# Fitting a minibinder to a Zf-TFIIB protein

The binder covers a surface made mostly of loops, with a short stretch of strand, on a Zf-TFIIB domain-containing protein from Acidobacteriota. Nonpolar side chains lie exposed there among lysines and arginines. Every structure and binding outcome described here was computed, and none was measured.

Target sequence: MKCPVCKEENFESKEIEPNLFAEVCSKCLGKWISSDNYNRWLAGLEGRLPEIPSSDEAAFTIREFELAKLCPQCRRILVKYKIGRNIAFKIDRCGNCAGVWLDSDEWATLRSRNLHDELNKVFTDHWQEEVKKEETRQALEKIYAEKFGEDDYRKIKDFKTWIEQHEKSSEIKAFIRDKNPLQF

Starting minibinder, 71 residues: GKSFEELRNDFAEDLEELREEYEDNPEIQRVIERMESYLSDEDFQRGGREHLGDFRRALAFWREQLRELMQ

Folding the sequences together gives this model.
């Protein structure tokens, strides 16, 4: 088995969670998790994982330029999946064997966000569509923040939220749009 | 649809144009060089020929990466 990063056969089997074994590259510390090992681990869970307090602070992850990886088992080109949730890295999955490649710190990052047991959901079209929608929303938000200035944009956004939740939302919007709402 | 060889050749031509356009950008030059390395790699080519969909997705990702670098 050849590491898709180091291109060397330096894997050691390691238990990365209770009853979850991965092949870990001794050089780069990247991890290969077979579909069988992952699904067996999921099935062995007693319906809960220890809840780790989620960090609201984005993990400091320098987005590293990443081109392509070959499946260490099948040698197919791995498919990259976005995670979203303010996680900048992508994870790699084999279209043949469904195994997953994770770079050195990526498993720990997923665990810190309580996402490590949700990888099968991440790979769905629905999850990927939601990631794309959120990216589009964030890009638009940046445009408006630049247009109005950060402080004014924040005030506008808070006001918009307040109006939309108000029981008289439509009447408030009509009042604001009317140049002379007190005109007789 | 395009064959593996057509997709590979088209992308290689795009890379050559970008290499000239961004000749003074060492980061873009390094990325192009790595992409060209994958296009010539025997295992990568075999994977692309046997599974054209995987290759198409890799090229789409590479185009996205290049666009981000050029902004």
């Amino acid at each position: 088995m050849k590491c898709p990063v180091c291109k060397e056969e330096n894997f050691e089997s390691k238990e990365i969670e209770p009853n979850l074994f991965a092949e870990v590259c001794s050089k780069c510390l990247g991890k290969w998790i077979s579909s069988d090992n992952y699904n067996r681990w999921l099935a062995g869970l007693e319906g809960r994982l220890p809840e780790i307090p989620s960090s609201d602070e984005a993990a400091f992850t320098i987005r590293e330029f990443e081109l392509a990886k070959l499946c260490p088992q099948c040698r197919r080109i791995l498919v990259k999946y976005k995670i979203g949730r303010n996680i900048a890295f992508k994870i790699d999955r084999c279209g043949n064997c469904a195994g997953v490649w994770l770079d050195s710190d990526e498993w720990a990052t997923l665990r810190s966000r309580n996402l490590h047991d949700e990888l099968n959901k991440v790979f769905t079209d629905h999850w990927q569509e939601e990631v794309k929608k959120e990216e589009t929303r964030q890009a638009l938000e940046k445009i408006y923040a630049e247009k109005f200035g950060e402080d004014d944009y924040r005030k506008i956004k808070d006001f918009k939220t307040w109006i939309e939740q108000h029981e008289k939302s439509s009447e408030i919007k009509a009042f604001i749009r009317d140049k002379n709402p007190l005109q007789f | 649809g395009k064959s593996f060889e057509e997709l590979r050749n088209d992308f290689a031509e795009d890379l050559e144009e970008l290499r000239e356009e961004y000749e003074d950008n060492p980061e873009i030059q390094r990325v192009i060089e790595r992409m060209e390395s994958y296009l010539s790699d025997e295992d990568f080519q075999r994977g692309g020929r046997e599974h054209l969909g995987d290759f198409r997705r890799a090229l789409a990702f590479w185009r996205e990466q290049l666009r981000e670098l050029m902004q």

In the starting model, the binder's second helix lay against target Leu67 and Ala68. Its third helix and the following loop met Leu70, Arg75, Arg76 and Ile77, while its fourth helix ran from Arg76 across Val79 and Lys80 to Phe65 and Leu67. Each candidate carried one mutation and was compared with the current lead, initially this starting design.

## Helix 2 at Leu67 and Ala68

Benchmarked against the current lead, the Y38F candidate ranked higher for predicted binding. Binder Tyr38 had rested on target Leu67 and Ala68 and made a hydrogen bond to the Ala68 backbone. Phenylalanine gave up that bond but kept the packing. A partly buried hydroxyl has to repay the cost of leaving water, and this one may not have done so. Y38F was carried forward.

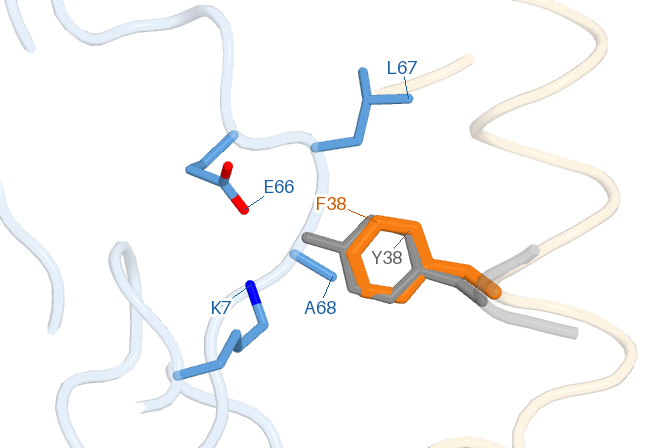
Y38F beside target Leu67 and Ala68, with the old side chain gray, the new one orange and target residues blue, as in every close-up. The close-ups each come from a single predicted structure, whose polar contacts are dashed; the text goes by what most predictions agree on, which may be fewer bonds.

## Helix 3 and its loop along Arg75 to Ile77

With G47I included, the binder was predicted to underperform the current lead by a wide margin. Gly47, in helix 3, had only grazed target Ile77, and with isoleucine there the model found no reliable way to dock the binder. The bulky, branched side chain probably needed more room than the site offered.

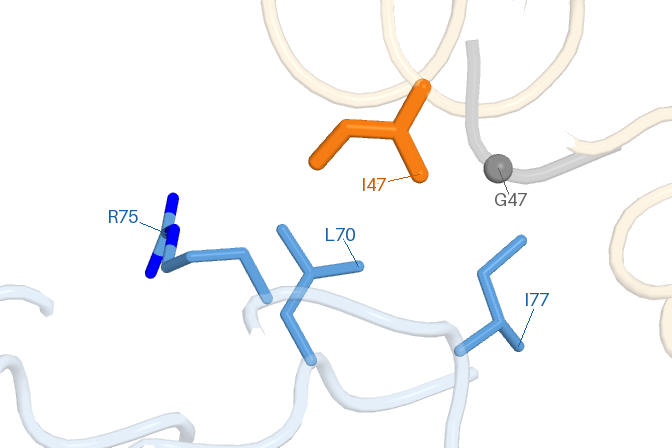
G47I near target Leu70, Arg75 and Ile77.

When H51N was introduced, the modelled complex was much weaker. His51, in the loop after helix 3, had leaned on target Arg76, which the smaller asparagine hardly reached. Contacts also shifted farther away: binder Met35 moved from Leu67 to Phe65, and Arg34 and Trp62 lost hydrogen bonds to the target backbone. The flat histidine ring may have steadied the whole arrangement.

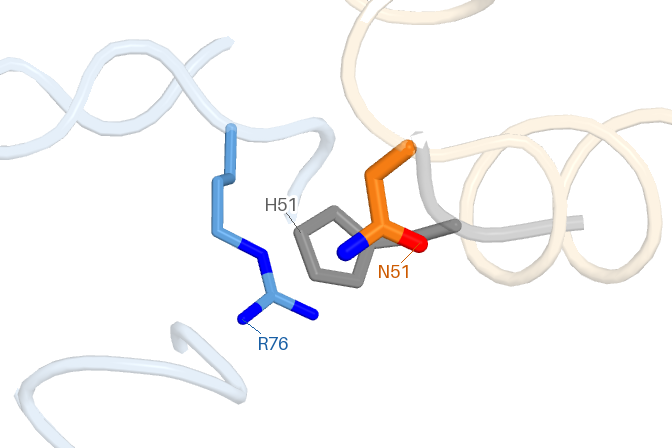
H51N next to target Arg76.

For D43G, the computed verdict was severe impairment. Asp43, in helix 3, had formed a salt bridge with target Arg75 and touched Leu70, and the glycine candidate had no dependable binding position. Glycine removes the charge and also tends to loosen a helix, so either effect could have contributed.

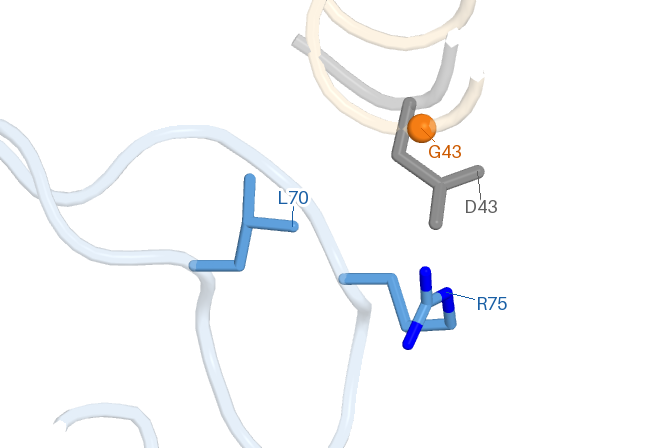
D43G with target Leu70 and Arg75.

## Around the Phe65 to Ala68 loop

Introducing R34E into the binder sharply decreased its predicted affinity. In the current lead, Arg34 of helix 2 lay against target Phe65 and hydrogen-bonded to its backbone. Glutamate touched Leu67 instead, while binder Met35 and Trp62 lost their packing and hydrogen bond, respectively, at that leucine. Placing a negative charge near target Glu66 was a plausible cause.

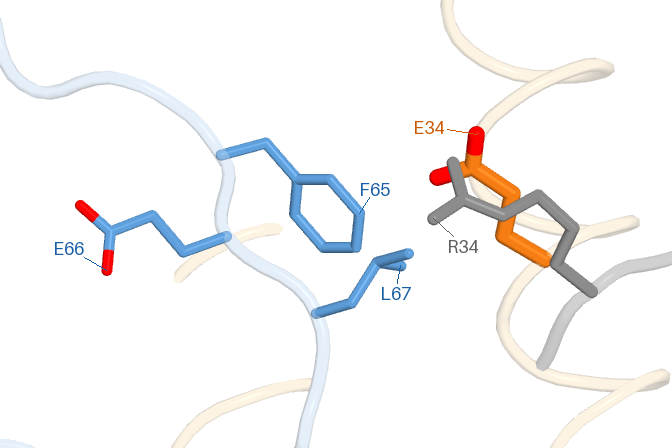
R34E alongside target Phe65, Glu66 and Leu67.

When F44Y went into the binder, expected affinity fell steeply. Phe44, in helix 3, had nestled against target Ala68 and Ile77. Tyrosine kept that packing, reached Leu70 and added a hydrogen bond to the Ala68 backbone, but binder Trp62 lost its hold on Leu67 and Arg34 its bond to Phe65. Accommodating the hydroxyl seems to have cost better interactions elsewhere. As at position 38, the plain ring did better.

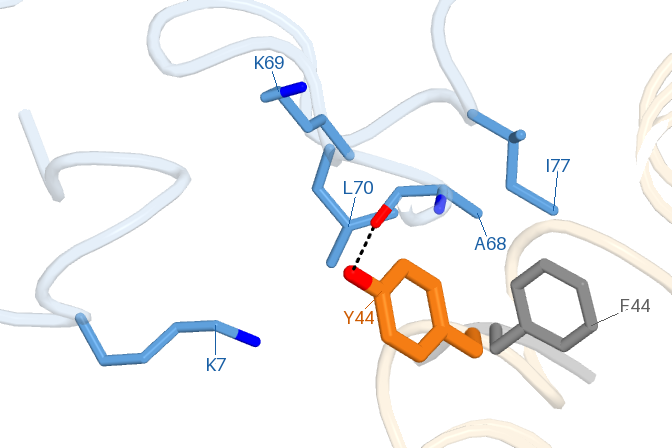
F44Y among target Ala68, Leu70 and Ile77.

Set against the current lead, the W62F candidate ranked lower for predicted binding. Trp62, in helix 4, had both packed against target Leu67 and donated a hydrogen bond to its backbone. Phenylalanine, which is smaller and has no ring NH, touched Ala68 instead. Here the larger ring and its polar group apparently earned their place.

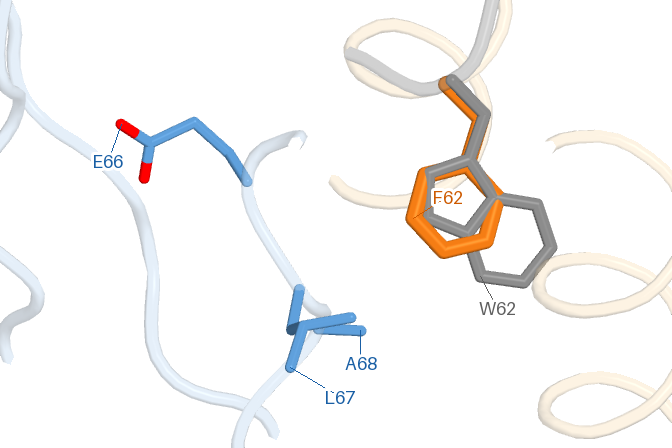
W62F by target Leu67 and Ala68.

## Facing Arg75 and Arg76

As long as it carried R46T, the binder was expected to trail the current lead badly. Arg46, in helix 3, had hydrogen-bonded to the backbone of target Arg75 despite the two positive charges sitting close together. With threonine, no convincing complex emerged. Besides losing that bond, the binder gained a beta-branched residue, which generally suits a helix poorly.

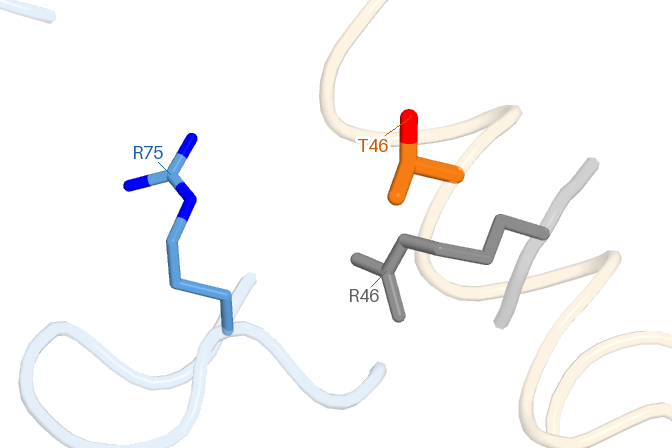
R46T opposite target Arg75.

With R46E in place, the predicted complex was weaker. Glutamate might have attracted target Arg75, but it made no lasting contact with the target, and the arginine's backbone hydrogen bond was gone. Reversing the charge evidently did not guarantee the geometry for a salt bridge.

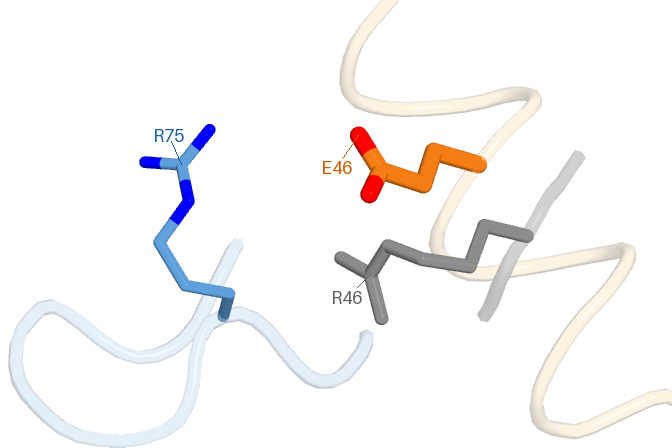
R46E opposite target Arg75.

The modelled verdict on D54N was a large loss of binding. Asp54, in helix 4, had formed a salt bridge with target Arg76, and the asparagine candidate could not be placed on the target with any certainty. The two side chains are nearly the same size and shape, which points to the negative charge as the missing ingredient.

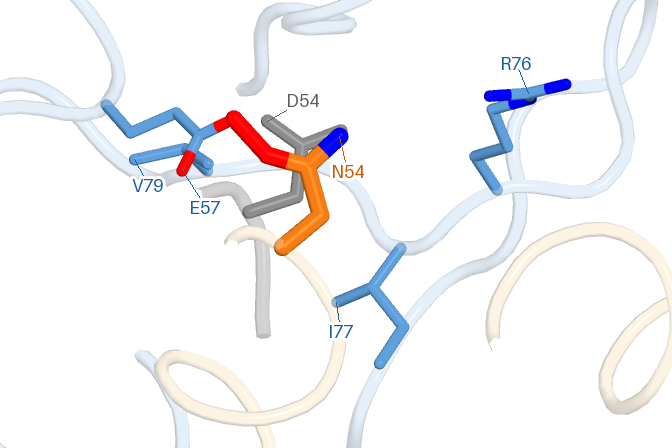
D54N near target Arg76, Ile77 and Val79.

## Helix 4 between Leu67 and the lysines

Introducing F61E greatly reduced the binder's computed affinity. Phe61 had sat against target Leu67, Lys80 and Lys90. Glutamate found no stable partner, even with those lysines nearby, and the binder shifted, pulling its Phe38 off Leu67. Lysine has a long hydrocarbon stem beneath its charge, so this site probably offered more to a nonpolar ring than to an acid.

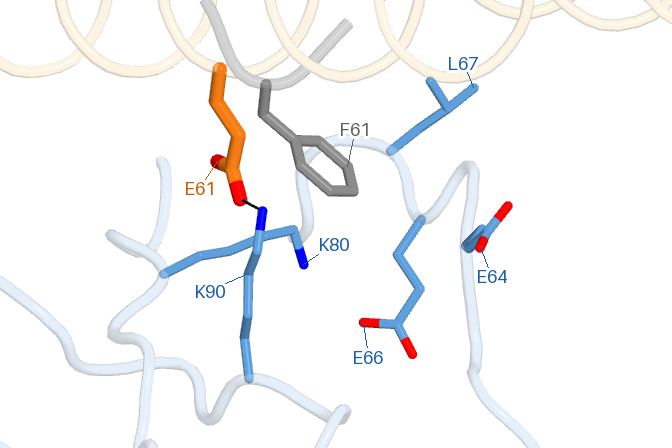
F61E with target Leu67, Lys80 and Lys90.

## Helix 3 over Ile77

Once G48M was put into the binder, predicted affinity dropped a long way. Gly48 had only brushed target Ile77, and methionine left the model without a trustworthy complex. There may have been no space for a long side chain, or the turn out of helix 3 may have needed glycine's backbone freedom.

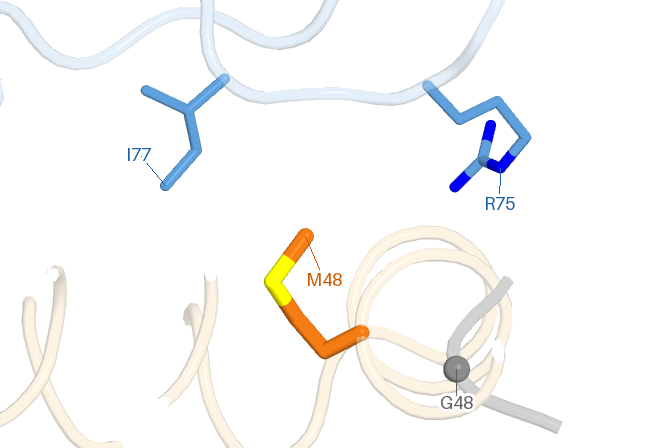
G48M near target Arg75 and Ile77.

Compared with the current lead, the G47A candidate ranked higher for predicted binding. Where Gly47 had scarcely met target Ile77, alanine's methyl group settled against it. Binder Phe61 also gained contact with Phe65, although Arg34 lost its hydrogen bond there and Asp43 moved off Leu70. A methyl probably filled a gap too small for isoleucine, and alanine also favors a helix. G47A joined Y38F in the current lead.

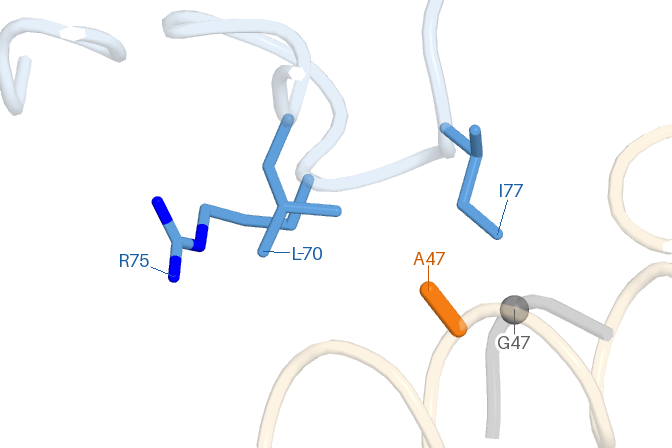
G47A near target Leu70, Arg75 and Ile77.

## Helix 2 beside Glu66

With R34K included, the binder was predicted to track the current lead closely. In that design, Arg34 formed a salt bridge with target Glu66, whereas lysine lay against Leu67. That particular bridge therefore looked dispensable. Since lysine was tolerated and glutamate had not been, the sign of the charge may have mattered more than the exact contact. Arg34 stayed.

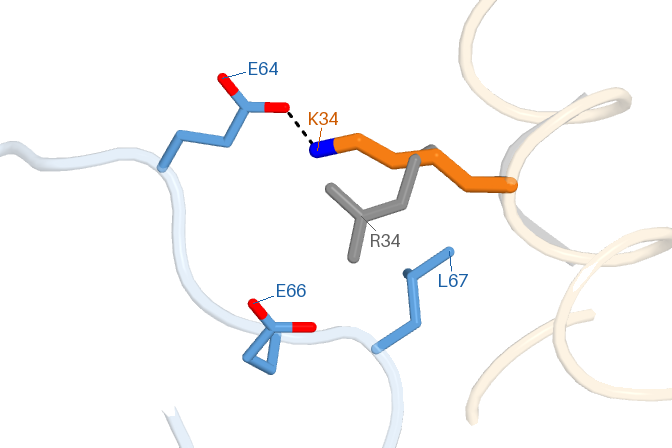
R34K beside target Glu64, Glu66 and Leu67.

## Helix 3 at Leu70, Arg75 and Ile77

When A47Y was introduced, the computed complex was far weaker. Binder Ala47 had fitted against target Ile77, but tyrosine yielded no credible docked structure. Together with the isoleucine result, this suggested a strict size limit at position 47.

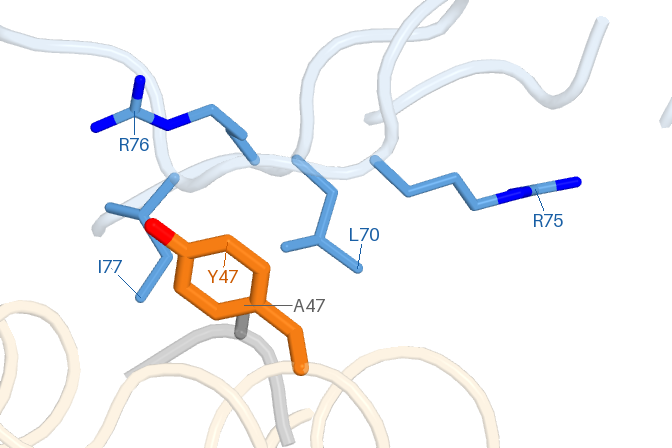
A47Y among target Leu70, Arg75, Arg76 and Ile77.

For R46H, the predicted verdict was essentially no change, and the mutation was not kept. By now binder Arg46 sat near target Arg75 without its earlier hydrogen bond, so it may have had little to lose. Histidine made no persistent target contact. Neither had glutamate, which fared worse on the previous lead, so contacts alone did not explain the results at this position.

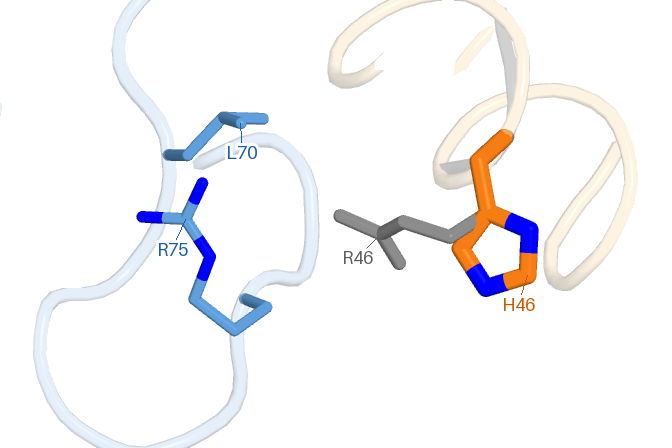
R46H near target Leu70 and Arg75.

## Helix 4 at Phe65

Introducing Q65I left the binder's expected affinity about the same. Binder Gln65 had rested on target Phe65, while isoleucine only skimmed Leu67. Binder Phe61 lost touch with Phe65, but binder Glu64 gained a salt bridge to target Lys90 and moved away from the like-charged Glu135. These changes may have cancelled out, and Gln65 was retained.

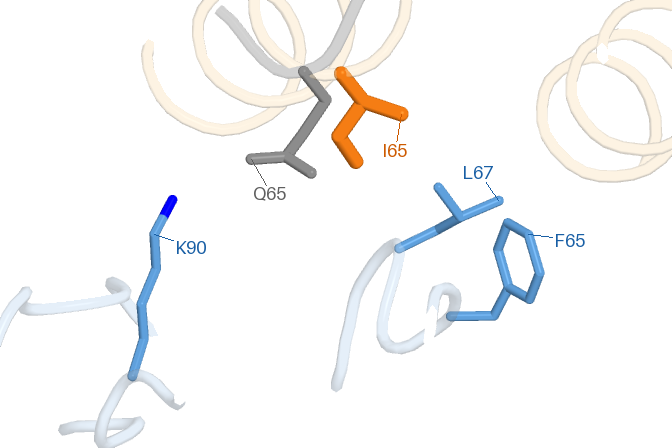
Q65I with target Phe65, Leu67 and Lys90.

## The interface as a whole

The best design was Y38F+G47A. It ranked far above the starting binder for predicted binding, and its interface was modelled with confidence.

Final sequence: GKSFEELRNDFAEDLEELREEYEDNPEIQRVIERMESFLSDEDFQRAGREHLGDFRRALAFWREQLRELMQ

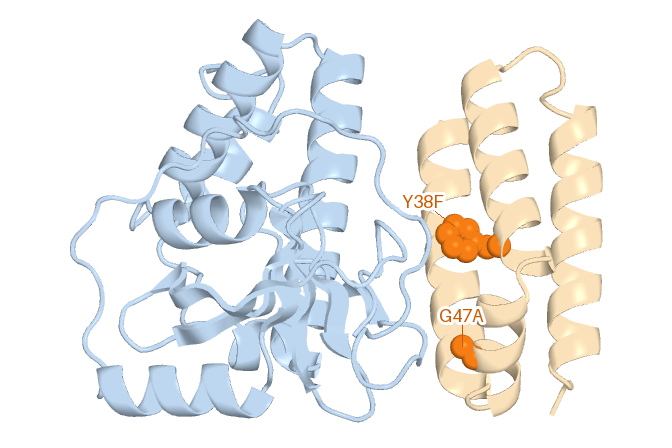
The final complex, with the target pale blue, the binder pale orange and the side chains that differ from the start as orange spheres.

The predictions favored an aromatic cover for target Leu67, Ala68 and Ile77. That meant phenylalanine rather than tyrosine at binder positions 38 and 44, phenylalanine at 61 against Leu67 and the lysines, and tryptophan at 62 to bond with the Leu67 backbone. Close to Ile77 they favored small residues, with alanine at 47 and glycine at 48.

At the target's arginines, the models preferred binder Asp43 opposite Arg75, and Asp54 and His51 at Arg76. Position 34 accepted either arginine or lysine, 46 arginine or histidine, and 65 glutamine or isoleucine. The changes to avoid, on these predictions, were bulk at 47 or 48, removal of either aspartate, a trimmed side chain at 51 or 62, threonine at 46, and glutamate at 34, 46 or 61, even where a positive target residue lay nearby.